The target was the chromosome partitioning protein ParB from a Planctomycetota bacterium, possibly a single domain of it.

Target sequence: MIEGHVFTAVRRDQRLIWKVSRLWELAKDLKPVEISLFEYLNYLDNNFWFIGDEKPTTRNVATHCRKIVAADLRYPILLSAEGDLMDGMHRLAKAWMNNDKTVRTVRFPKTPTPDLVEDLPNR

Starting nanobody, numbered sequentially along the chain: EVQLVESGGGLVQTGDSLRLSCAASGSISSINTMAWFRQAPGKQRELVARVNSDGSTYYADFAKVRFTISRDTAKQTVYLQMSSLRPEDTAVYYCAVFINNHRYWGQGTQVTVSS

Predicted structure:
């Protein structure tokens, strides 16, 4: 069982799980670059946080606002080799709120292997 | 489970046009964003264009003039009309859809533009 913050993806009948702390360890020597914020606005235009039965209650919204305020834009967002957002949604939201045109990014040259793979009920 | 089926790729000559299509099927109750990406040999996958359910679009700079993205929401199908193709457009083109916080990829379709 992986504890802590994770990035997940679903492929066919499997859930792939990466521990975000491990992603940062693997990214520590990669050079950040500035990329256009407009490339990633789709994440702001899609429901990223309020999945399933989780509702945008006043408390849940305020909690995410607190995380956006606390976000530190000196740290890049982390992208897979395919360009998927692996970590940094609150940093991306903060950059947008600041009216920034670019955001600092680190993109893995190869997507790291998952830390855990779970089978899902098929179909 | 989402399935994405791309079609329309092929070998063409400089100046030709192609129309790519991608149909999404399966458990797809809430697709907001559909997109096309491309990956040339030795390069990283890059966004070409995306379209949201409200019709808003975004194009990469290289695509703004020559490519048009559109979607048919009833069919859950996204199209990429490519005009005035150049050899540098040679790549595997990937369909992508966003469902909640996840992006799902198609298998890709090859576009090869000869000089």
């Amino acid at each position: 069982m992986i504890e802590g913050h994770v990035f997940t993806a679903v492929r066919r009948d499997q859930r792939l799980i990466w521990k975000v702390s491990r992603l940062w360890e693997l990214a520590k020597d990669l050079k950040p670059v500035e990329i256009s914020l407009f490339e990633y606005l789709n994440y702001l235009d899609n429901n990223f946080w309020f999945i399933g039965d989780e509702k945008p209650t006043t408390r849940n919204v305020a909690t995410h606002c607190r995380k956006i305020v606390a976000a530190d834009l000196r740290y890049p967002i982390l992208l897979s080799a395919e360009g998927d957002l692996m970590d940094g949604m609150h940093r991306l939201a903060k950059a947008w709120m600041n009216n920034d045109k670019t955001v600092r990014t680190v993109r893995f040259p190869k997507t790291p292997t998952p830390d855990l793979v779970e089978d899902l009920p098929n179909r | 489970e989402v399935q994405l089926v791309e079609s329309g790729g092929g070998l063409v000559q400089t100046g030709d046009s192609l129309r790519l299509s991608c149909a999404a099927s399966g458990s797809i109750s809430s697709i907001n964003t559909m997109a096309w990406f491309r990956q040339a040999p030795g390069k990283q996958r890059e966004l070409v264009a995306r379209v949201n359910s409200d019709g808003s679009t975004y194009y990469a700079d290289f695509a703004k003039v020559r490519f048009t993205i559109s979607r048919d929401t009833a069919k859950q199908t996204v199209y990429l009309q490519m005009s005035s193709l150049r050899p540098e457009d040679t790549a595997v083109y990937y369909c992508a859809v966003f469902i909640n916080n996840h992006r799902y990829w198609g298998q890709g379709t090859q576009v090869t533009v000869s000089s």

All structures and outcomes below reflect a model's predictions of the interface, not laboratory measurements.

## Trial 1: Tyr58Glu + Tyr104Ile

Binder Tyr58, in CDR2, lay against target Phe38 and Glu39, while Tyr104, in CDR3, touched target Val10. As a variant of the parent, the double mutant was predicted to be a far weaker binder. It could not be placed reliably on the target. Exchanging an aromatic ring for a carboxylate beside Glu39 may have been repulsive, although Ile104 could also have contributed.

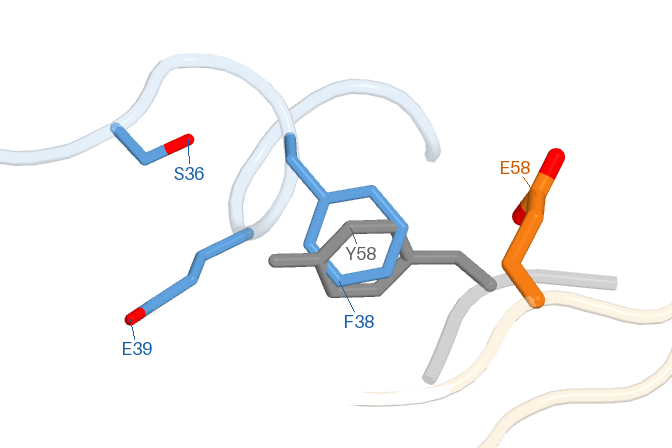
Tyr58Glu beside target Phe38 and Glu39, with the old side chain gray, the new one orange and target residues blue. Each close-up shows one of several predicted models, with close polar atoms joined by dashes; the description keeps to bonds found in a majority of the models.

## Trial 2: Thr33Gln

Binder Thr33, in CDR1, was hydrogen-bonded to target Asn46. With glutamine there, the nanobody was expected to bind much worse. No dependable complex emerged. Glutamine can also hydrogen-bond, so its greater length was the likelier problem.

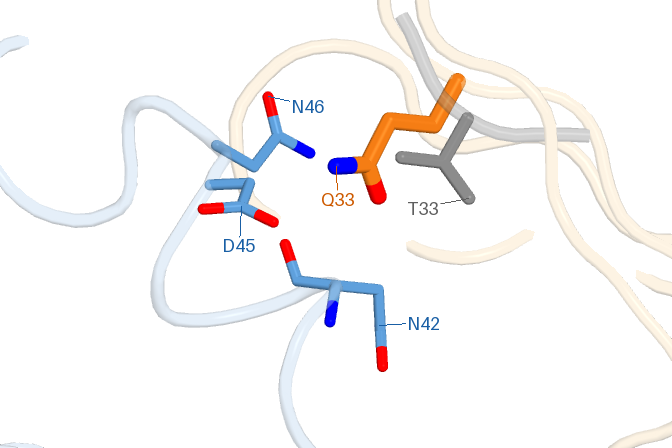
Thr33Gln near target Asn42, Asp45 and Asn46.

## Trial 3: Thr33Val + Arg103Ala

Thr33 was changed together with CDR3 Arg103, which formed a salt bridge with target Asp84 and a hydrogen bond to the Gly83 backbone. In silico, the pair looked like a large downgrade. The binding mode became uncertain. Valine lacks the hydroxyl and alanine the charge, and either loss might have been responsible.

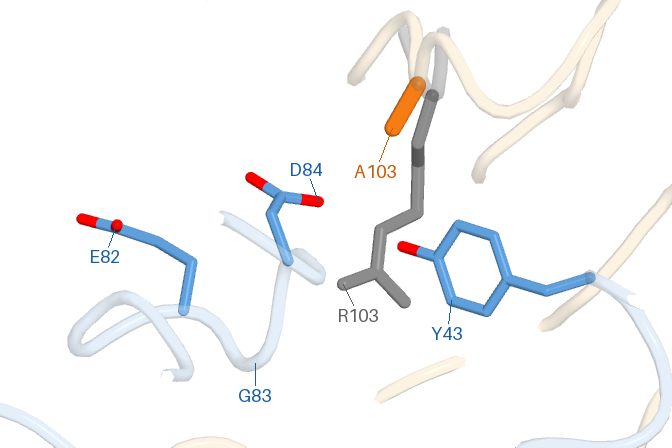
Arg103Ala, laid onto the parent's pose, near target Glu82, Gly83 and Asp84.

## Trial 4: Tyr58Ile + Arg103Tyr

These mutations replaced the ring against target Phe38 and Glu39 and the cation paired with target Asp84. The computed verdict was far worse. Without a trustworthy structure, the loss could not be apportioned, but tyrosine could not have supplied the salt bridge.

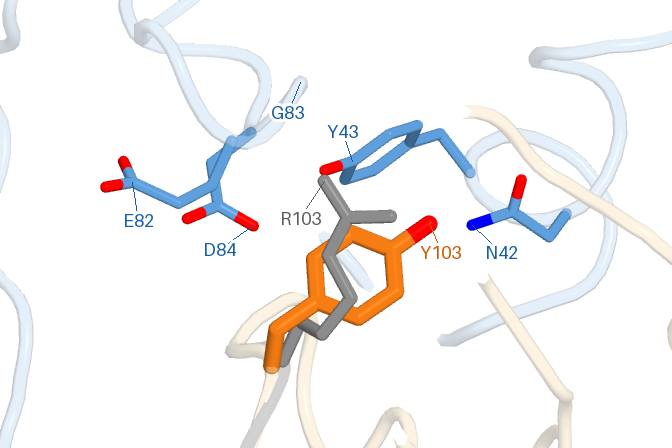
Arg103Tyr, laid onto the parent's pose, near target Tyr43, Glu82 and Asp84.

## Trial 5: Asn101Asp + His102Gln

In CDR3, Asn101 touched target Phe48 and Ile51, and His102 lay against target Thr8 and bonded to its backbone. With both mutations, predicted affinity increased, and the variant became the parent. Asp101 kept the same partners, while Gln102 hydrogen-bonded to the backbone of Thr8 and Val10 and contacted Ala9 and Val10. An amide, being both donor and acceptor, plausibly suited this target strand, although neither mutation was tested alone.

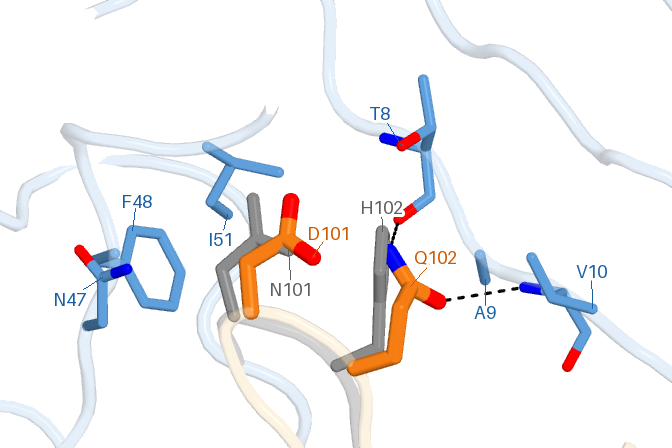
Asn101Asp + His102Gln with target Thr8, Ala9, Val10, Phe48 and Ile51.

## Trial 6: Asn32Thr + Gln102Lys

CDR1 Asn32 rested on target Asn46, and Gln102 held the target backbone at Thr8 and Val10. When these mutations were introduced, modelled binding weakened, so the parent was retained. Thr32 gained a hydrogen bond to Asn46, but Lys102 engaged only Thr8. Lysine's side chain cannot accept hydrogen bonds, which may explain the poorer hold on the strand.

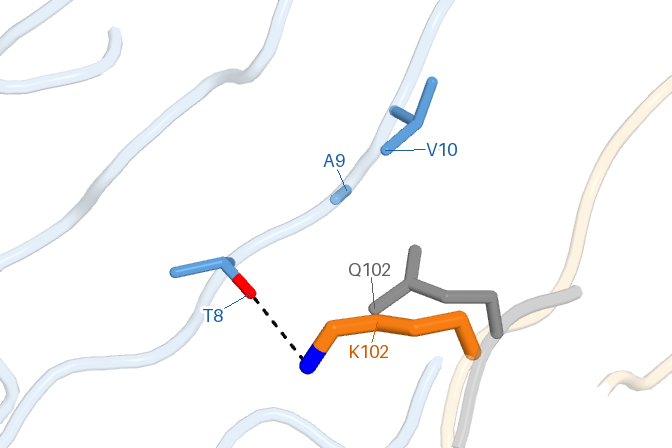
Gln102Lys beside target Thr8, Ala9 and Val10.

## Trial 7: Phe98Ile + Asn100Ser

In CDR3, Phe98 contacted target Asn42, Tyr43 and Asn46, and Asn100 touched target Ile51. The variant was predicted to be a much weaker binder than the parent. Its position on the target was unresolved. Both replacements were smaller and may have left gaps, particularly beside Tyr43.

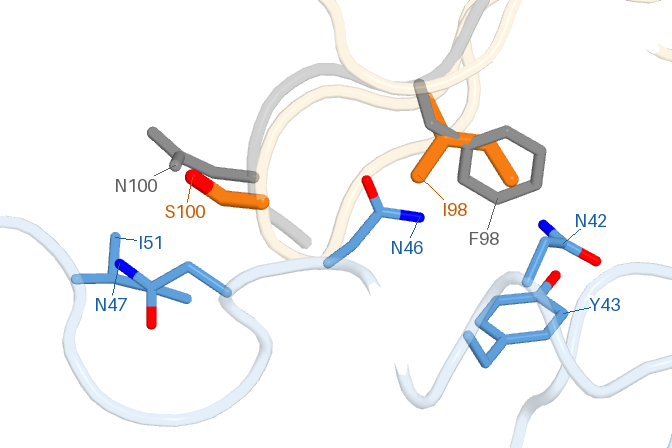
Phe98Ile + Asn100Ser near target Asn42, Tyr43, Asn46 and Ile51.

## Trial 8: Asn52Leu + Gln102Arg

CDR2 Asn52 hydrogen-bonded to target Asp45, and Gln102 to the target strand at Thr8 and Val10. With both replaced, the nanobody was expected to bind far worse. No reliable complex was obtained. Leucine cannot bond to a carboxylate, and arginine, like lysine, may have been a poor substitute for the amide.

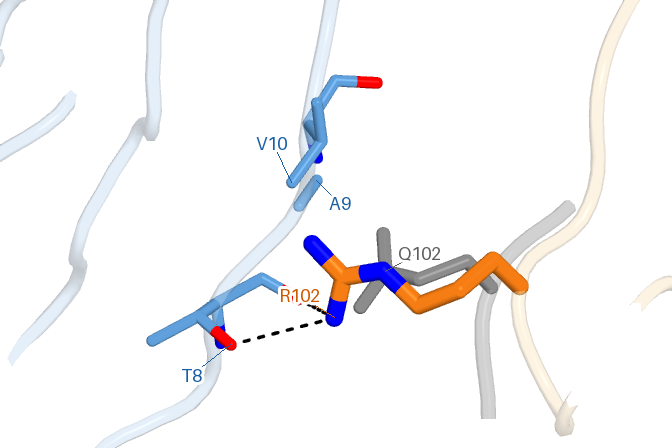
Gln102Arg beside target Thr8, Ala9 and Val10.

## Trial 9: Thr33Ser + Arg103Ile

In this parent, Thr33 only grazed target Asn42 and Asn46. Arg103 paired with target Asp84 and bonded to Arg11 and the Glu82 and Gly83 backbone. The computation indicated a large downgrade. The model found no convincing arrangement, perhaps chiefly because isoleucine offered nothing polar to an acidic loop.

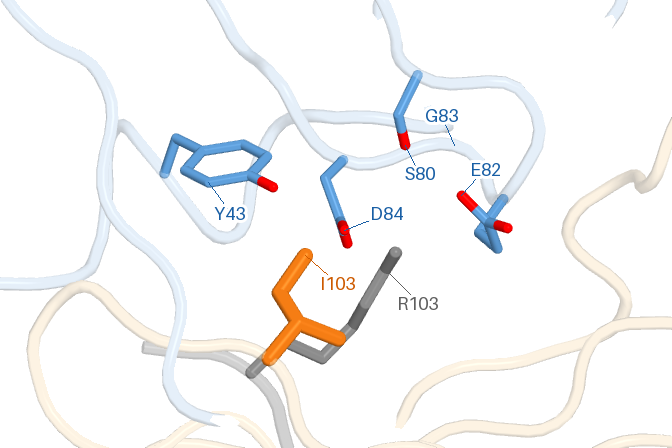
Arg103Ile near target Glu82, Gly83 and Asp84.

## Trial 10: Tyr58Trp + Asn100His

Tyr58 covered target Phe38 and Glu39, and Asn100 met target Ile51. The prediction was no appreciable difference, and the parent was kept. Both new residues retained the same partners, suggesting that these sites tolerated larger rings without profiting from them.

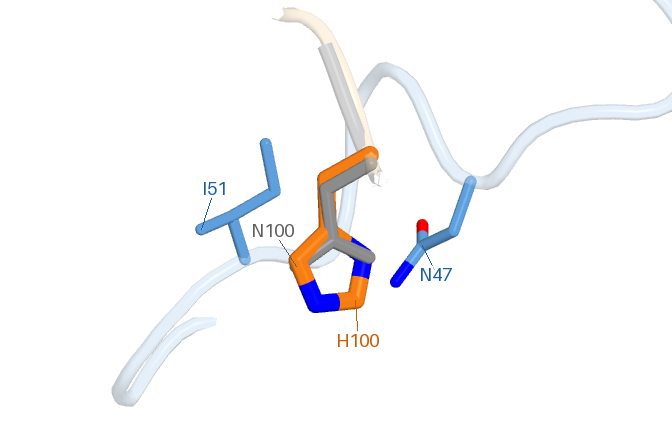
Asn100His near target Asn47 and Ile51.

## Trial 11: Asn32Val + Arg50Tyr

Asn32 touched target Asn46, while CDR2 Arg50 lay on target Asn42 and bonded to the backbone of Phe38 and Glu39. With this pair, expected affinity rose, and both mutations were carried forward. Val32 contacted Asp45 as well as Asn46. Tyr50 stayed against Asn42 and bonded to the backbone of Phe38 and Asn42. A rigid ring bearing a hydroxyl may have fitted this helix better, but the gain could have come from either change.

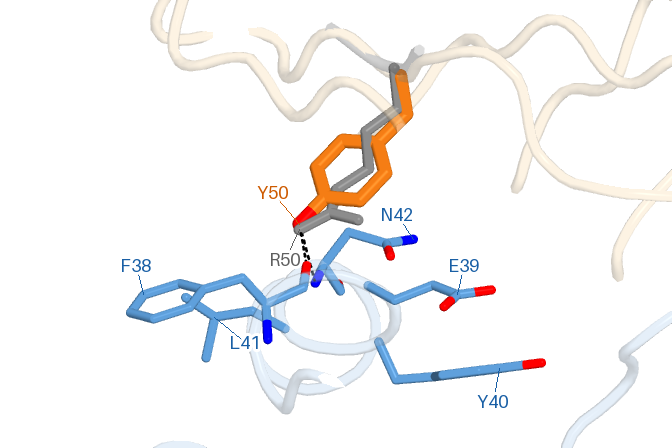
Arg50Tyr beside target Phe38, Glu39 and Asn42.

## Trial 12: Thr33Ser

Thr33 now touched target Asn42 and hydrogen-bonded to Asn46. When serine was introduced, predicted binding weakened, and threonine was retained. Ser33 kept the hydrogen bond but lost Asn42. Elsewhere, binder Leu47 and Tyr50 gained contacts, while Val32 left target Asp45 and Gln44 lost its bonds to the target backbone at Phe108 and Pro109. Threonine's methyl group therefore seemed to help seat the nanobody.

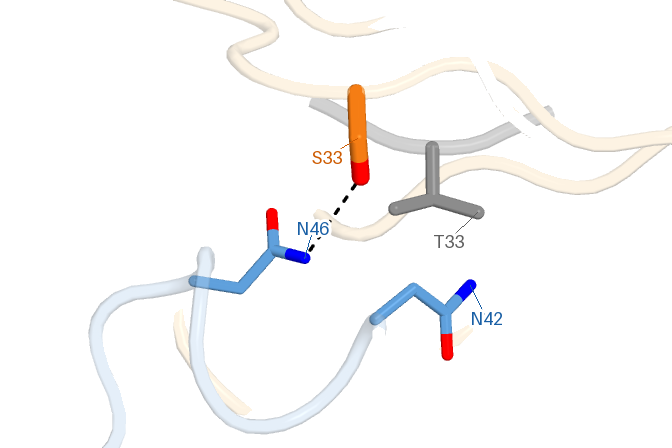
Thr33Ser beside target Asn42 and Asn46.

## Trial 13: Arg103Tyr

Arg103 formed a salt bridge with target Asp84 and bonded to the Glu82 backbone. The single mutant was computed to be a far weaker binder than the parent. It had no well-defined binding mode. This isolated the importance of Arg103, probably as a long, cationic donor facing an acidic loop.

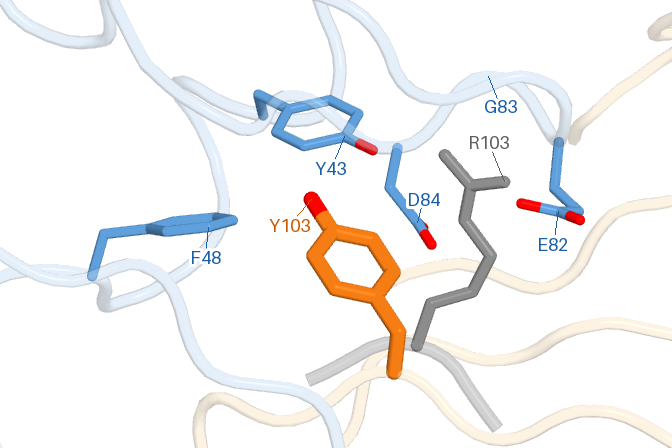
Arg103Tyr, laid onto the parent's pose, near target Glu82, Gly83 and Asp84.

## Trial 14: Tyr50Arg + Asp101Pro

Tyr50 bonded to the target backbone at Phe38 and Asn42. Asp101 touched target Phe48 and Ile51 and shared a main-chain hydrogen bond with Asn47. With these mutations, the nanobody was predicted to bind much worse. The complex could not be modelled with confidence. Because earlier parents had tolerated Arg50, suspicion fell on proline, which lacks a backbone NH and could have distorted CDR3.

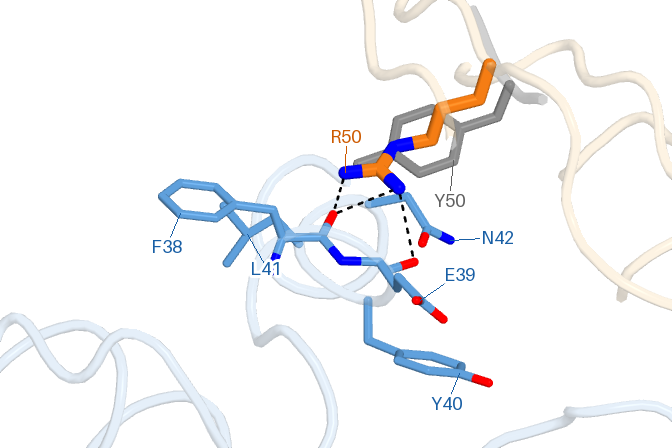
Tyr50Arg beside target Phe38, Glu39 and Asn42.

## Trial 15: Phe98Trp

In this parent, Phe98 rested against target Tyr43. In silico, tryptophan looked like an upgrade, and the variant became the parent. Trp98 preserved that contact and added a hydrogen bond to Tyr43. The indole probably helped by combining a broad aromatic face with a donor that phenylalanine lacks.

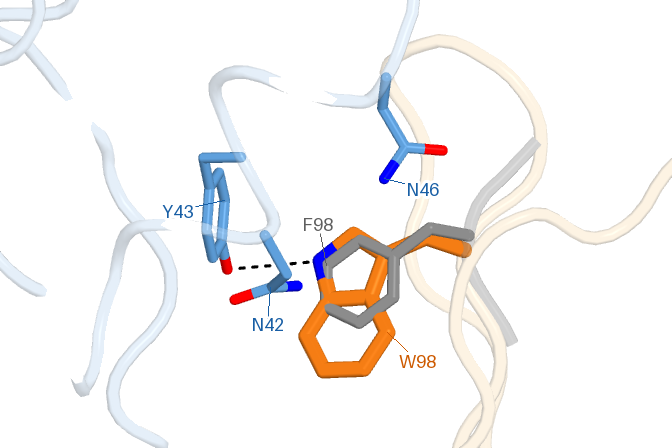
Phe98Trp beside target Asn42, Tyr43 and Asn46.

## Trial 16: Tyr50Ile + Tyr58Arg

Tyr50 bonded to the target backbone at Phe38 and Asn42, and Tyr58 lay against target Phe38 and Glu39. The modelled result was far worse. Ile50 still touched Asn42 but lost the hydrogen bonds, while Arg58 contacted Phe38, Leu41 and Asn42 instead of pairing with Glu39. Binder Trp98 gained contact with Asn42 but lost its bond to Tyr43, and Val32 and Gln44 also lost contacts. Removing both rings apparently shifted the wider interface.

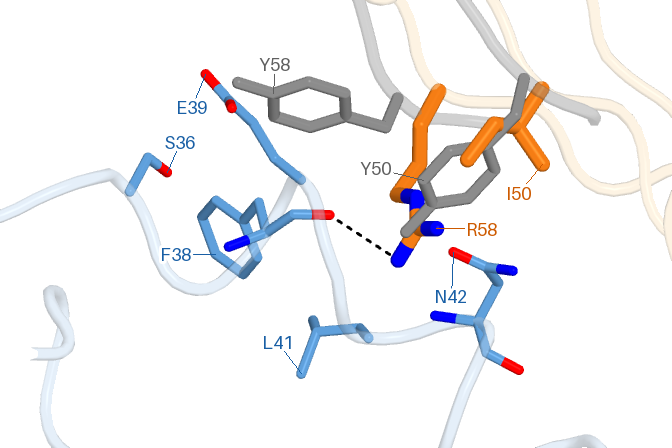
Tyr50Ile + Tyr58Arg near target Phe38, Glu39, Leu41 and Asn42.

## Trial 17: Val32Phe + Arg103Asp

Val32 touched target Asp45 and Asn46, while Arg103 lay against target Asp84 and bonded to the Glu82 backbone. With both mutations, predicted affinity fell sharply. No credible complex remained. Asp103 would likely have been repelled by Glu82 and Asp84, and the effect of the bulkier Phe32 could not be separated.

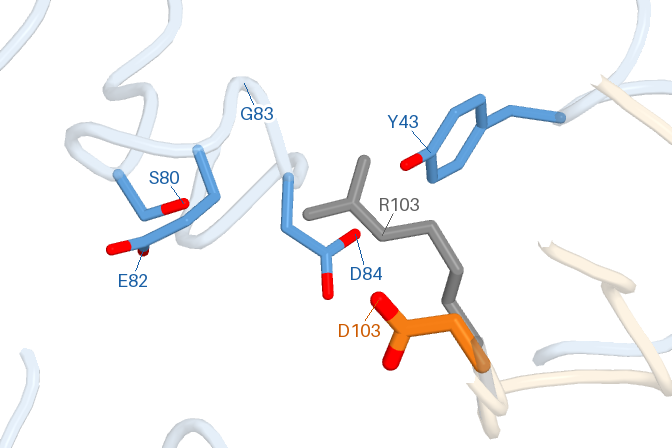
Arg103Asp, laid onto the parent's pose, near target Glu82, Gly83 and Asp84.

## The resulting design and the target's preferences

The best design was that of trial 15, carrying Asn32Val + Arg50Tyr + Phe98Trp + Asn101Asp + His102Gln. It was predicted to bind far better than the starting nanobody, with a confidently modelled interface.

Final sequence: EVQLVESGGGLVQTGDSLRLSCAASGSISSIVTMAWFRQAPGKQRELVAYVNSDGSTYYADFAKVRFTISRDTAKQTVYLQMSSLRPEDTAVYYCAVWINDQRYWGQGTQVTVSS

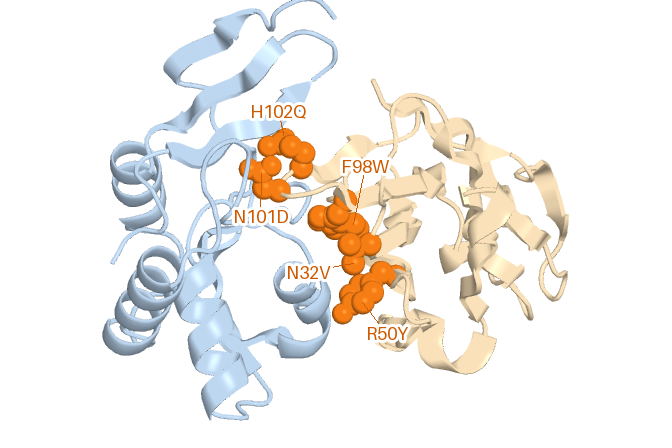
The final complex, with the target pale blue, the binder pale orange and side chains that differ from the start as orange spheres.

Against the helical surface from target Phe38 to Asp45 and the adjoining Asn46, the predictions favored aromatic and compact hydrogen-bonding side chains. Single mutations supported binder Trp98 against Tyr43 and Thr33 against Asn42 and Asn46. Paired mutations suggested Tyr50, an aromatic residue at 58, Val32, and an amide at 52 for target Asp45.

On the neighboring surfaces, the predictions favored binder Arg103 at the acidic Glu82 to Asp84 loop, and Gln102, introduced together with Asp101, along the Thr8 to Val10 strand. Framework Gln44 and Arg45 bonded to the target around Arg107 but were never varied.

The predictions argued against replacing Arg103 or making Thr33 longer or smaller. Less certainly, since the evidence came from paired mutations, they disfavored non-aromatic residues at 58 or 98, isoleucine at 50, leucine at 52, proline at 101 and long cations at 102.